Substitutions in a minibinder against a bacterial DUF2958 domain-containing protein

Target sequence: MKTDLNMQKNNDSRAEQGSSTARTQECATKTNRLITSELQKRLADYPLYSQDGKHKDALCIAVFYLGNIRWYIMEGQQEGNDFTLYGIVTGLQETEYGYQSVTEMESITYDASEYGLGTLRIEQDKDFKPCTLAEIEDAELQAFLSRLYDKD

Starting binder sequence: MSLREAIRALRRIYREFKREYGIEEDDRDAWRKFAAYVEATGGAGFSPEVREVYARYPRSQSAILALAQ

The two are predicted to dock like this:
């Protein structure tokens, strides 16, 4: 059983605390690579269930990606020592709604060595600007939303 | 059974569960309902590998797909 082979590269992009200012924020949500302080502030207005029933009009707050996979995040909130997100995933055989643990997502690495890319991790799209699900340019997402919500 | 095959099997079982019980794709409680079903049936029909995947990523329903290569 090998549980410590995760090649976590926290030394480069980790949430380093250069704050040896003699104070510890142990009761605060841990900053990690995927849920930055800025994103956490945005999600404070969009806790879980807050956009239930909005369908295509739900606001997408952030996008995570790995290769062609996209996670369109609509809601999130802290739960214990973790942060729970809700959104839609595309870029796989199936598009679906689902919950995501930030801790679990952060731990995922993908070996892309056969494509010459080394090891990949899930990343936040730093250029994404919030917009509704209907406005996102992802044909797989739009087909999924149309299937669920258009009365064809 | 490989990890990829176990993940795909779990997703198929979940999808079939939703279809059989009329659970909508945007039902906010769909995964929780599935978990209750699995508990009530004792995971009937899960292979050992599917049981392991189900237990490992209880909160990240789709993030584990990167591991299914």
């Amino acid at each position: 059983m090998k549980t410590d082979l995760n090649m976590q590269k926290n030394n480069d992009s980790r949430a380093e605390q250069g704050s040896s200012t003699a104070r510890t924020q142990e009761c605060a949500t841990k900053t990690n690579r995927l849920i930055t302080s800025e994103l956490q502030k945005r999600l404070a207005d969009y806790p879980l269930y807050s956009q239930d029933g909005k369908h295509k009009d739900a606001l997408c707050i952030a996008v995570f990606y790995l290769g062609n996979i996209r996670w369109y995040i609509m809601e999130g909130q802290q739960e214990g020592n973790d942060f729970t997100l809700y959104g839609i995933v595309t870029g796989l055989q199936e598009t679906e709604y689902g919950y995501q643990s930030v801790t679990e997502m952060e731990s995922i690495t993908y070996d892309a060595s056969e494509y010459g890319l080394g090891t990949l991790r899930i990343e936040q799209d730093k250029d994404f600007k919030p917009c509704t699900l209907a406005e996102i340019e992802d044909a797989e997402l739009q087909a999924f939303l149309s299937r669920l919500y258009d009365k064809d | 059974m490989s990890l990829r095959e176990a993940i795909r099997a779990l997703r198929r079982i979940y999808r079939e569960f939703k279809r059989e019980y009329g659970i909508e794709e945007d039902d906010r409680d769909a995964w929780r309902k599935f978990a209750a079903y699995v508990e009530a049936t004792g995971g009937a029909g899960f292979s050992p590998e599917v049981r392991e995947v189900y237990a490992r990523y209880p909160r990240s329903q789709s993030a584990i797909l990167a591991l299914a290569q």

All structures and binding effects described here were computed rather than measured.

1. Changing binder Arg28 to Lys had a strongly negative predicted effect. This loop arginine had packed against target Tyr49, Asp52 and Tyr86, paired with Glu75, and hydrogen-bonded through its backbone to Tyr99. Lysine kept the tyrosine packing and formed salt bridges with Asp52 and Glu75, but lost the backbone bond. Positive charge alone was evidently insufficient, perhaps because the site suits arginine's longer reach and flat guanidinium group.

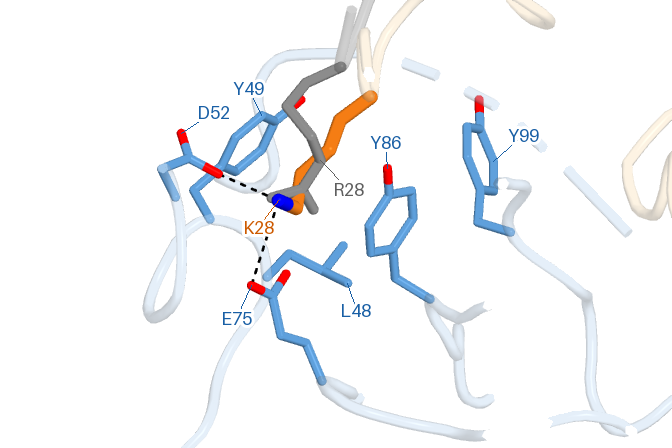
Binder Arg28 to Lys, with the old side chain gray, the new one orange, and target residues including Tyr49, Asp52, Glu75 and Tyr86 blue. Only one of the repeated predictions is pictured each time, with dashes for its possible hydrogen bonds; the discussion ignores those that don't recur across predictions.

2. With binder Arg28 to Val, the predicted effect was strongly negative. The mutant could not be placed reliably on the target. A short, branched hydrocarbon would presumably neither reach the tyrosines nor complement the acids.

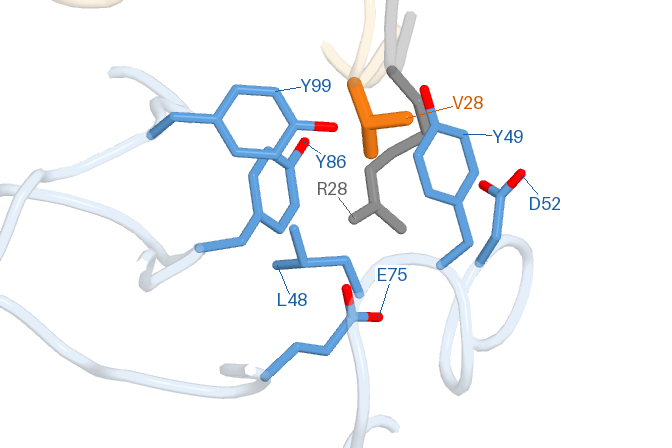
Arg28 to Val, laid onto the earlier pose near target Tyr49, Glu75 and Tyr86.

3. Ala63 to Ile, in the binder's fourth helix, was neutral in the prediction. Alanine's backbone bond to target Gln100 gave way to packing against Glu104, Met105 and Ile108, while binder Leu65 lost contact with target Leu92. The gains and losses may have cancelled, and the starting sequence remained the working design.

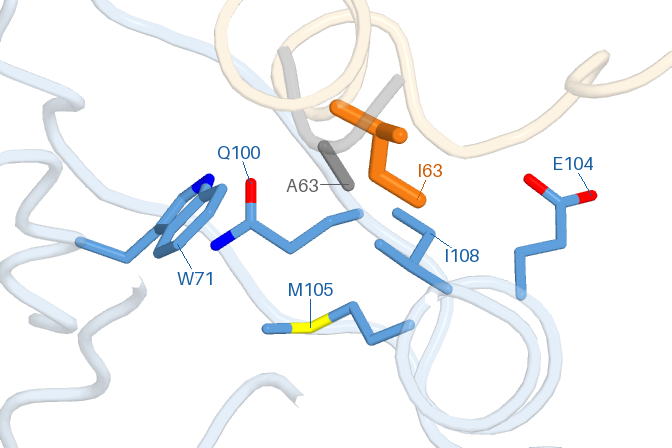
Ala63 to Ile, with target Gln100, Glu104, Met105 and Ile108.

4. Binder Arg28 to Glu produced a large negative predicted effect. No dependable binding pose emerged. Reversing the charge would put a carboxylate near target Asp52 and Glu75, probably replacing attraction with repulsion.

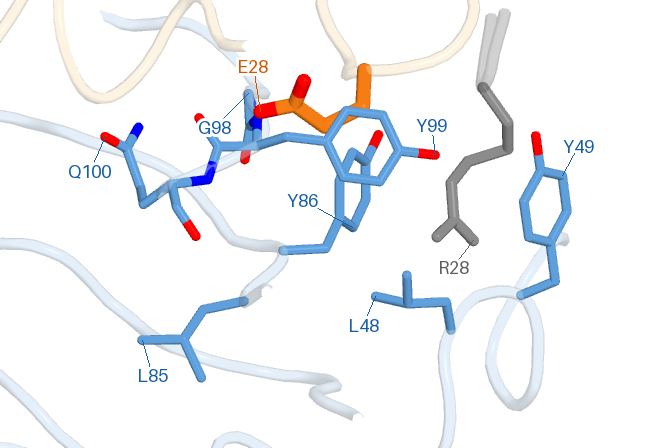
Arg28 to Glu, superimposed on the earlier pose near target Tyr49, Tyr86 and Tyr99.

5. The predicted effect of Ser60 to Ala, in a binder loop, was negative. Serine had hydrogen-bonded to target Glu104 and the backbone of Ser101, whereas alanine only rested against Glu104. Binder Gln61 and Ser62 also lost bonds, to target Tyr99 and Trp71 respectively, suggesting that the hydroxyl helped position this whole stretch.

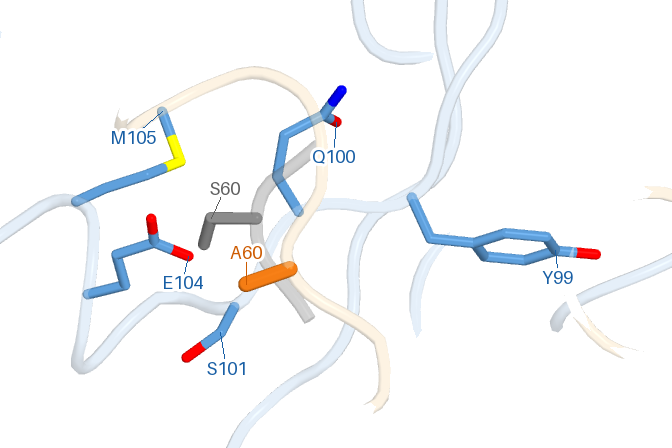
Ser60 to Ala, with target Gln100, Ser101 and Glu104.

6. For binder Glu25 to Lys, the predicted effect was negative. The loop glutamate had formed a salt bridge with target Arg147 and leaned on Leu148; lysine retained only the leucine contact. A positive side chain was probably a poor neighbor for that arginine.

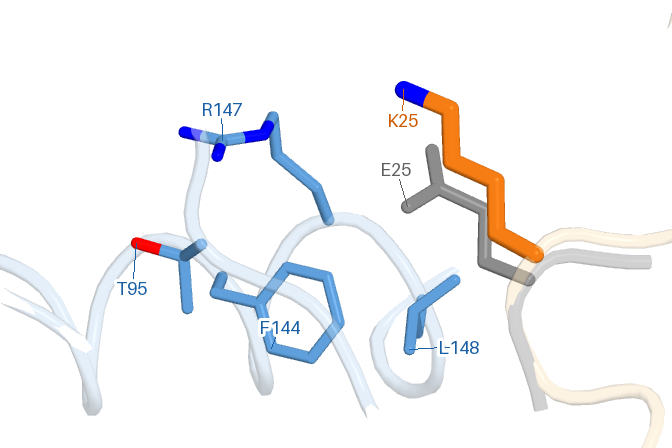
Glu25 to Lys, with target Phe144, Arg147 and Leu148.

7. Binder Asp29 to Glu had a sharply negative predicted effect. The loop aspartate had hydrogen-bonded to target Tyr49, and the mutant had no trustworthy pose. Since the charge was unchanged, the extra methylene may have disturbed the loop beside binder Arg28, although that contact hardly explained so large a penalty.

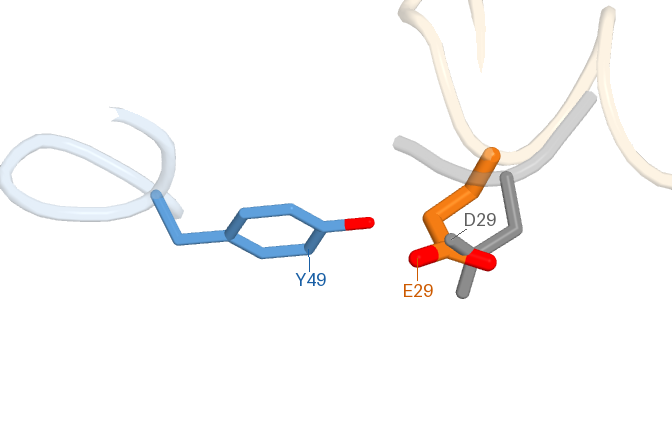
Asp29 to Glu, laid onto the earlier pose beside target Tyr49.

8. When binder Arg28 was changed to Gln, the predicted effect was strongly negative. Glutamine preserved the packing against target Tyr49 and Tyr86 and the backbone bond to Tyr99, but left Asp52 and offered Glu75 only a neutral hydrogen bond. Taken with the lysine mutant, this suggested that both charge and shape mattered.

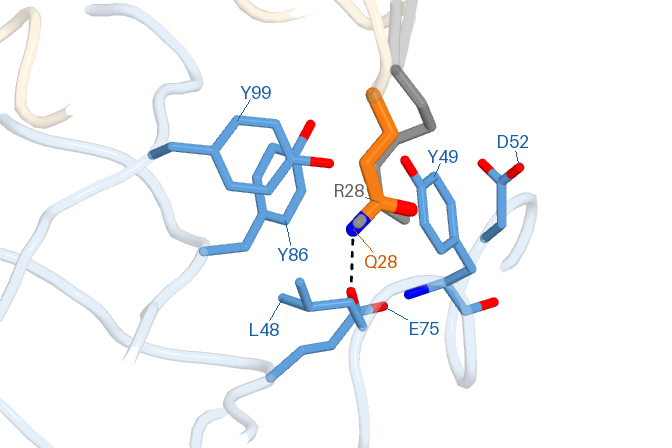
Arg28 to Gln, with target Tyr49, Asp52, Glu75, Tyr86 and Tyr99.

9. Leu67 to Met, in the binder's fourth helix, had no appreciable predicted effect. Leucine had only grazed target Thr109, while the more flexible methionine reached Leu5 and Ile108. The added hydrophobic contact brought no evident advantage, so leucine stayed.

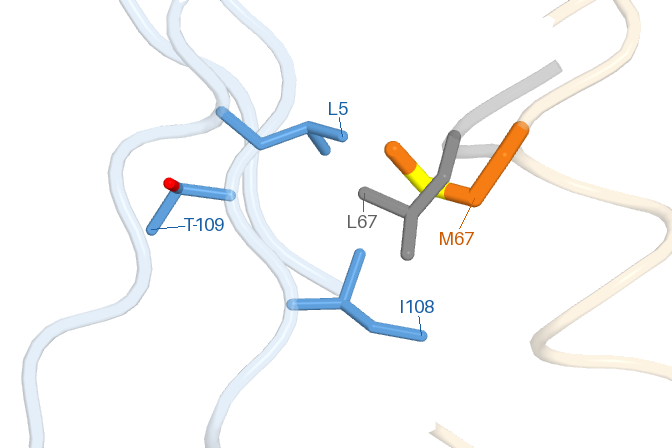
Leu67 to Met, with target Leu5, Ile108 and Thr109.

10. The predicted effect of binder Arg28 to Tyr was strongly negative. The mutant's position on the target was left uncertain. Although the site held tyrosines, another rigid, uncharged ring could not replace the salt bridge to target Glu75 and may have fitted poorly.

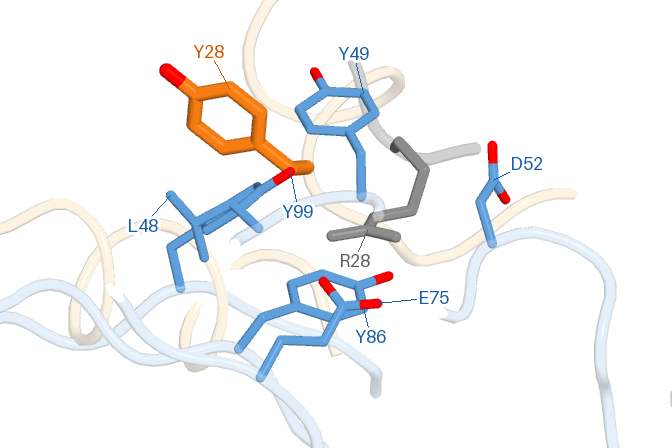
Arg28 to Tyr, superimposed on the earlier pose near target Tyr49, Glu75 and Tyr86.

11. Arg56 to Lys, in the binder's third helix, gave a neutral predicted effect. Both side chains made only glancing contact with target Glu104, consistent with a peripheral position. Bonds from binder Gln61 to target Tyr99 and from binder Ser62 to target Trp71 disappeared without evident cost. The working design kept arginine.

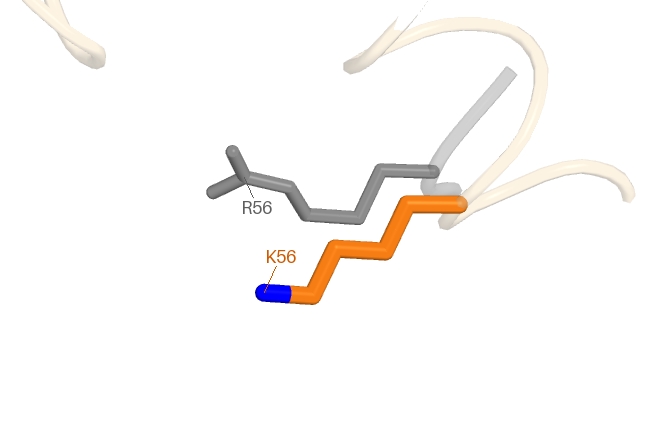
Arg56 to Lys, with no target residue close enough to be drawn.

12. For Ser62 to Gln, in the binder's fourth helix, the predicted effect was negligible. Serine had hydrogen-bonded to target Trp71 and Gln100 and packed against Val89. Glutamine kept the Gln100 and Val89 interactions, lay against Trp71 and Gly98, and bonded to the backbone of Gly87. A larger polar residue thus seemed acceptable, but it was not adopted.

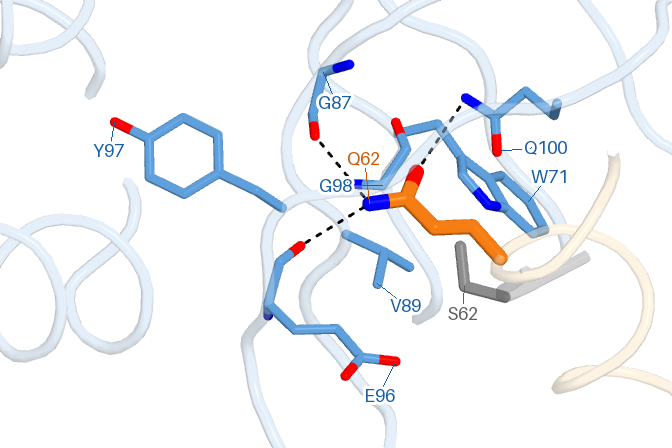
Ser62 to Gln, with target Trp71, Gly87, Val89, Gly98 and Gln100.

13. Binder Glu25 to Tyr had a negative predicted effect. Like lysine, tyrosine kept the contact with target Leu148 but could not form the salt bridge with Arg147. That a neutral residue also suffered suggested a preference for an acid here, beyond simply avoiding repulsion.

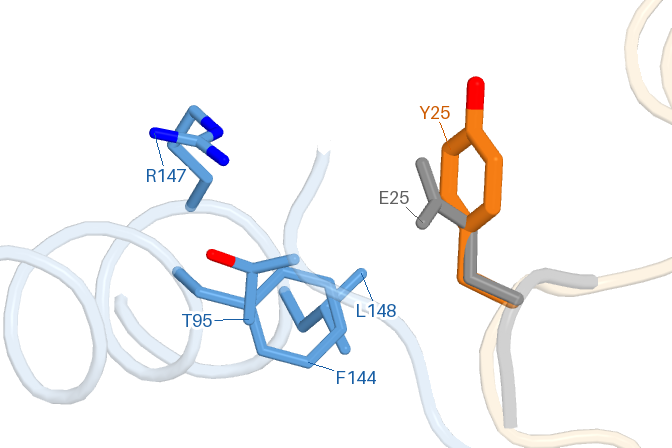
Glu25 to Tyr, with target Phe144, Arg147 and Leu148.

14. Binder Gln61 to Pro had a strongly positive predicted effect. Glutamine, in the loop just before the fourth helix, had packed against target Gly98 and hydrogen-bonded to the backbone of Tyr99. Proline gave up that bonding and packed against Tyr99 instead. Binder Ser62 now bonded to target Trp71 through its backbone rather than its side chain and touched Gly98, while binder Tyr57 reached target Ile108. Proline restricts backbone rotation and often suits the start of a helix, so it may have held this segment in a favorable shape. This mutant became the working design.

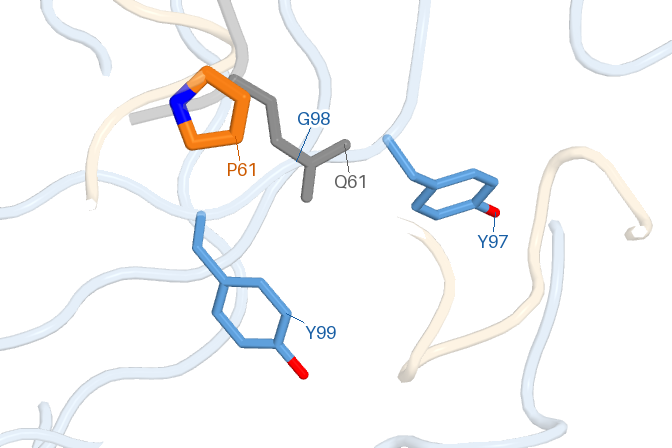
Gln61 to Pro, with target Tyr97, Gly98 and Tyr99.

15. In the Pro61 background, binder Ser62 to Ala had a large negative predicted effect. Serine had hydrogen-bonded to target Trp71, Gln100 and the backbone of Tyr99, and packed against Val89 and Gly98. Alanine merely brushed Leu92 and Glu96 as the binder shifted, losing contacts with target Asp82, Ile108 and Arg147 too. Since glutamine had been tolerated, albeit before the proline was introduced, the need was probably for a hydrogen-bonding side chain.

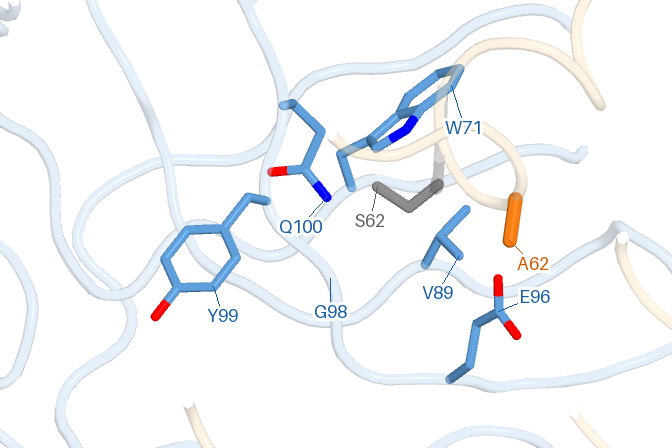
Ser62 to Ala, with target Trp71, Val89, Tyr99 and Gln100.

16. The predicted effect of Ile13 to Ala, in the binder's first helix, was positive. Neither residue touched the target consistently. Elsewhere, binder Glu25 gained packing against target Phe144 but lost its salt bridge with Arg147, which was therefore apparently dispensable, and binder Ser62 lost its bond to the target Tyr99 backbone. These contacts did not explain the gain; a smaller, helix-favoring residue may have adjusted the binder's own fold. The substitution joined the working design.

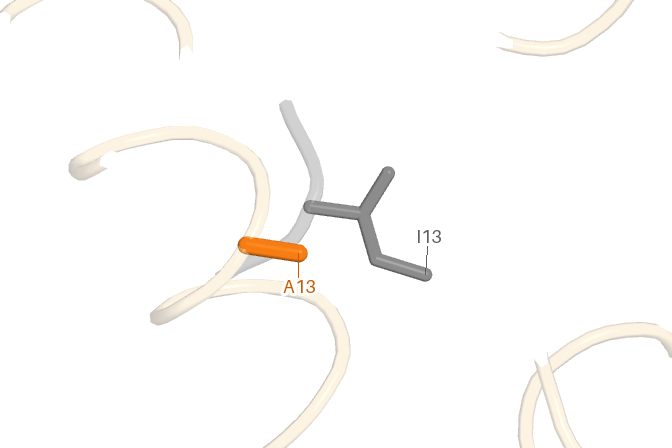
Ile13 to Ala, with no target residue near enough to be drawn.

The best design overall combined Gln61 to Pro with Ile13 to Ala. Its predicted effect relative to the start was strongly positive, and its interface was modelled with confidence.

Final binder sequence: MSLREAIRALRRAYREFKREYGIEEDDRDAWRKFAAYVEATGGAGFSPEVREVYARYPRSPSAILALAQ

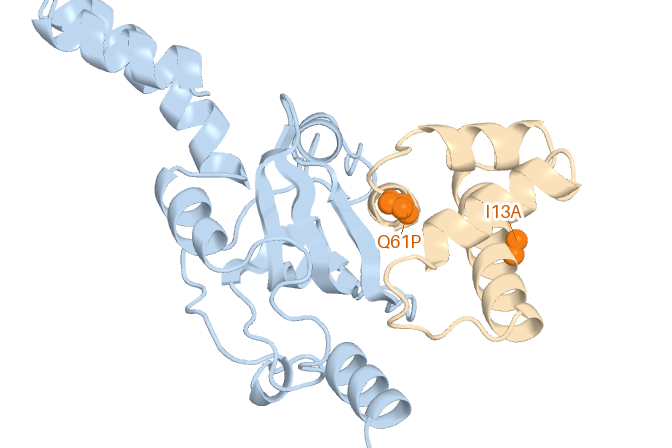
The final complex, with the target pale blue, the binder pale orange, and the side chains of binder Ala13 and Pro61 as orange spheres.

The predictions favored arginine at binder position 28, against target Tyr49 and Tyr86 and paired with Asp52 and Glu75, with the short Asp29 beside it. They also favored serine at binder position 60 for target Ser101 and Glu104, proline at 61, and a hydrogen-bonding side chain at 62 for target Gln100. Glutamate was preferred at binder position 25, near target Phe144, Arg147 and Leu148, and alanine over isoleucine at 13.

Other parts of the final modelled interface went untested. Binder Arg11 and Arg15 paired with the acidic patch of target Glu94 and Glu96, binder Asp26 bonded to target Tyr149, and binder Arg59 paired with target Asp82 and Glu104.

The changes to avoid, on these predictions, were replacing binder Arg28, even with lysine, lengthening Asp29, putting lysine or tyrosine at 25, and stripping the polar group from 60 or 62. Extra hydrophobic contact from binder positions 63 or 67 offered no predicted benefit.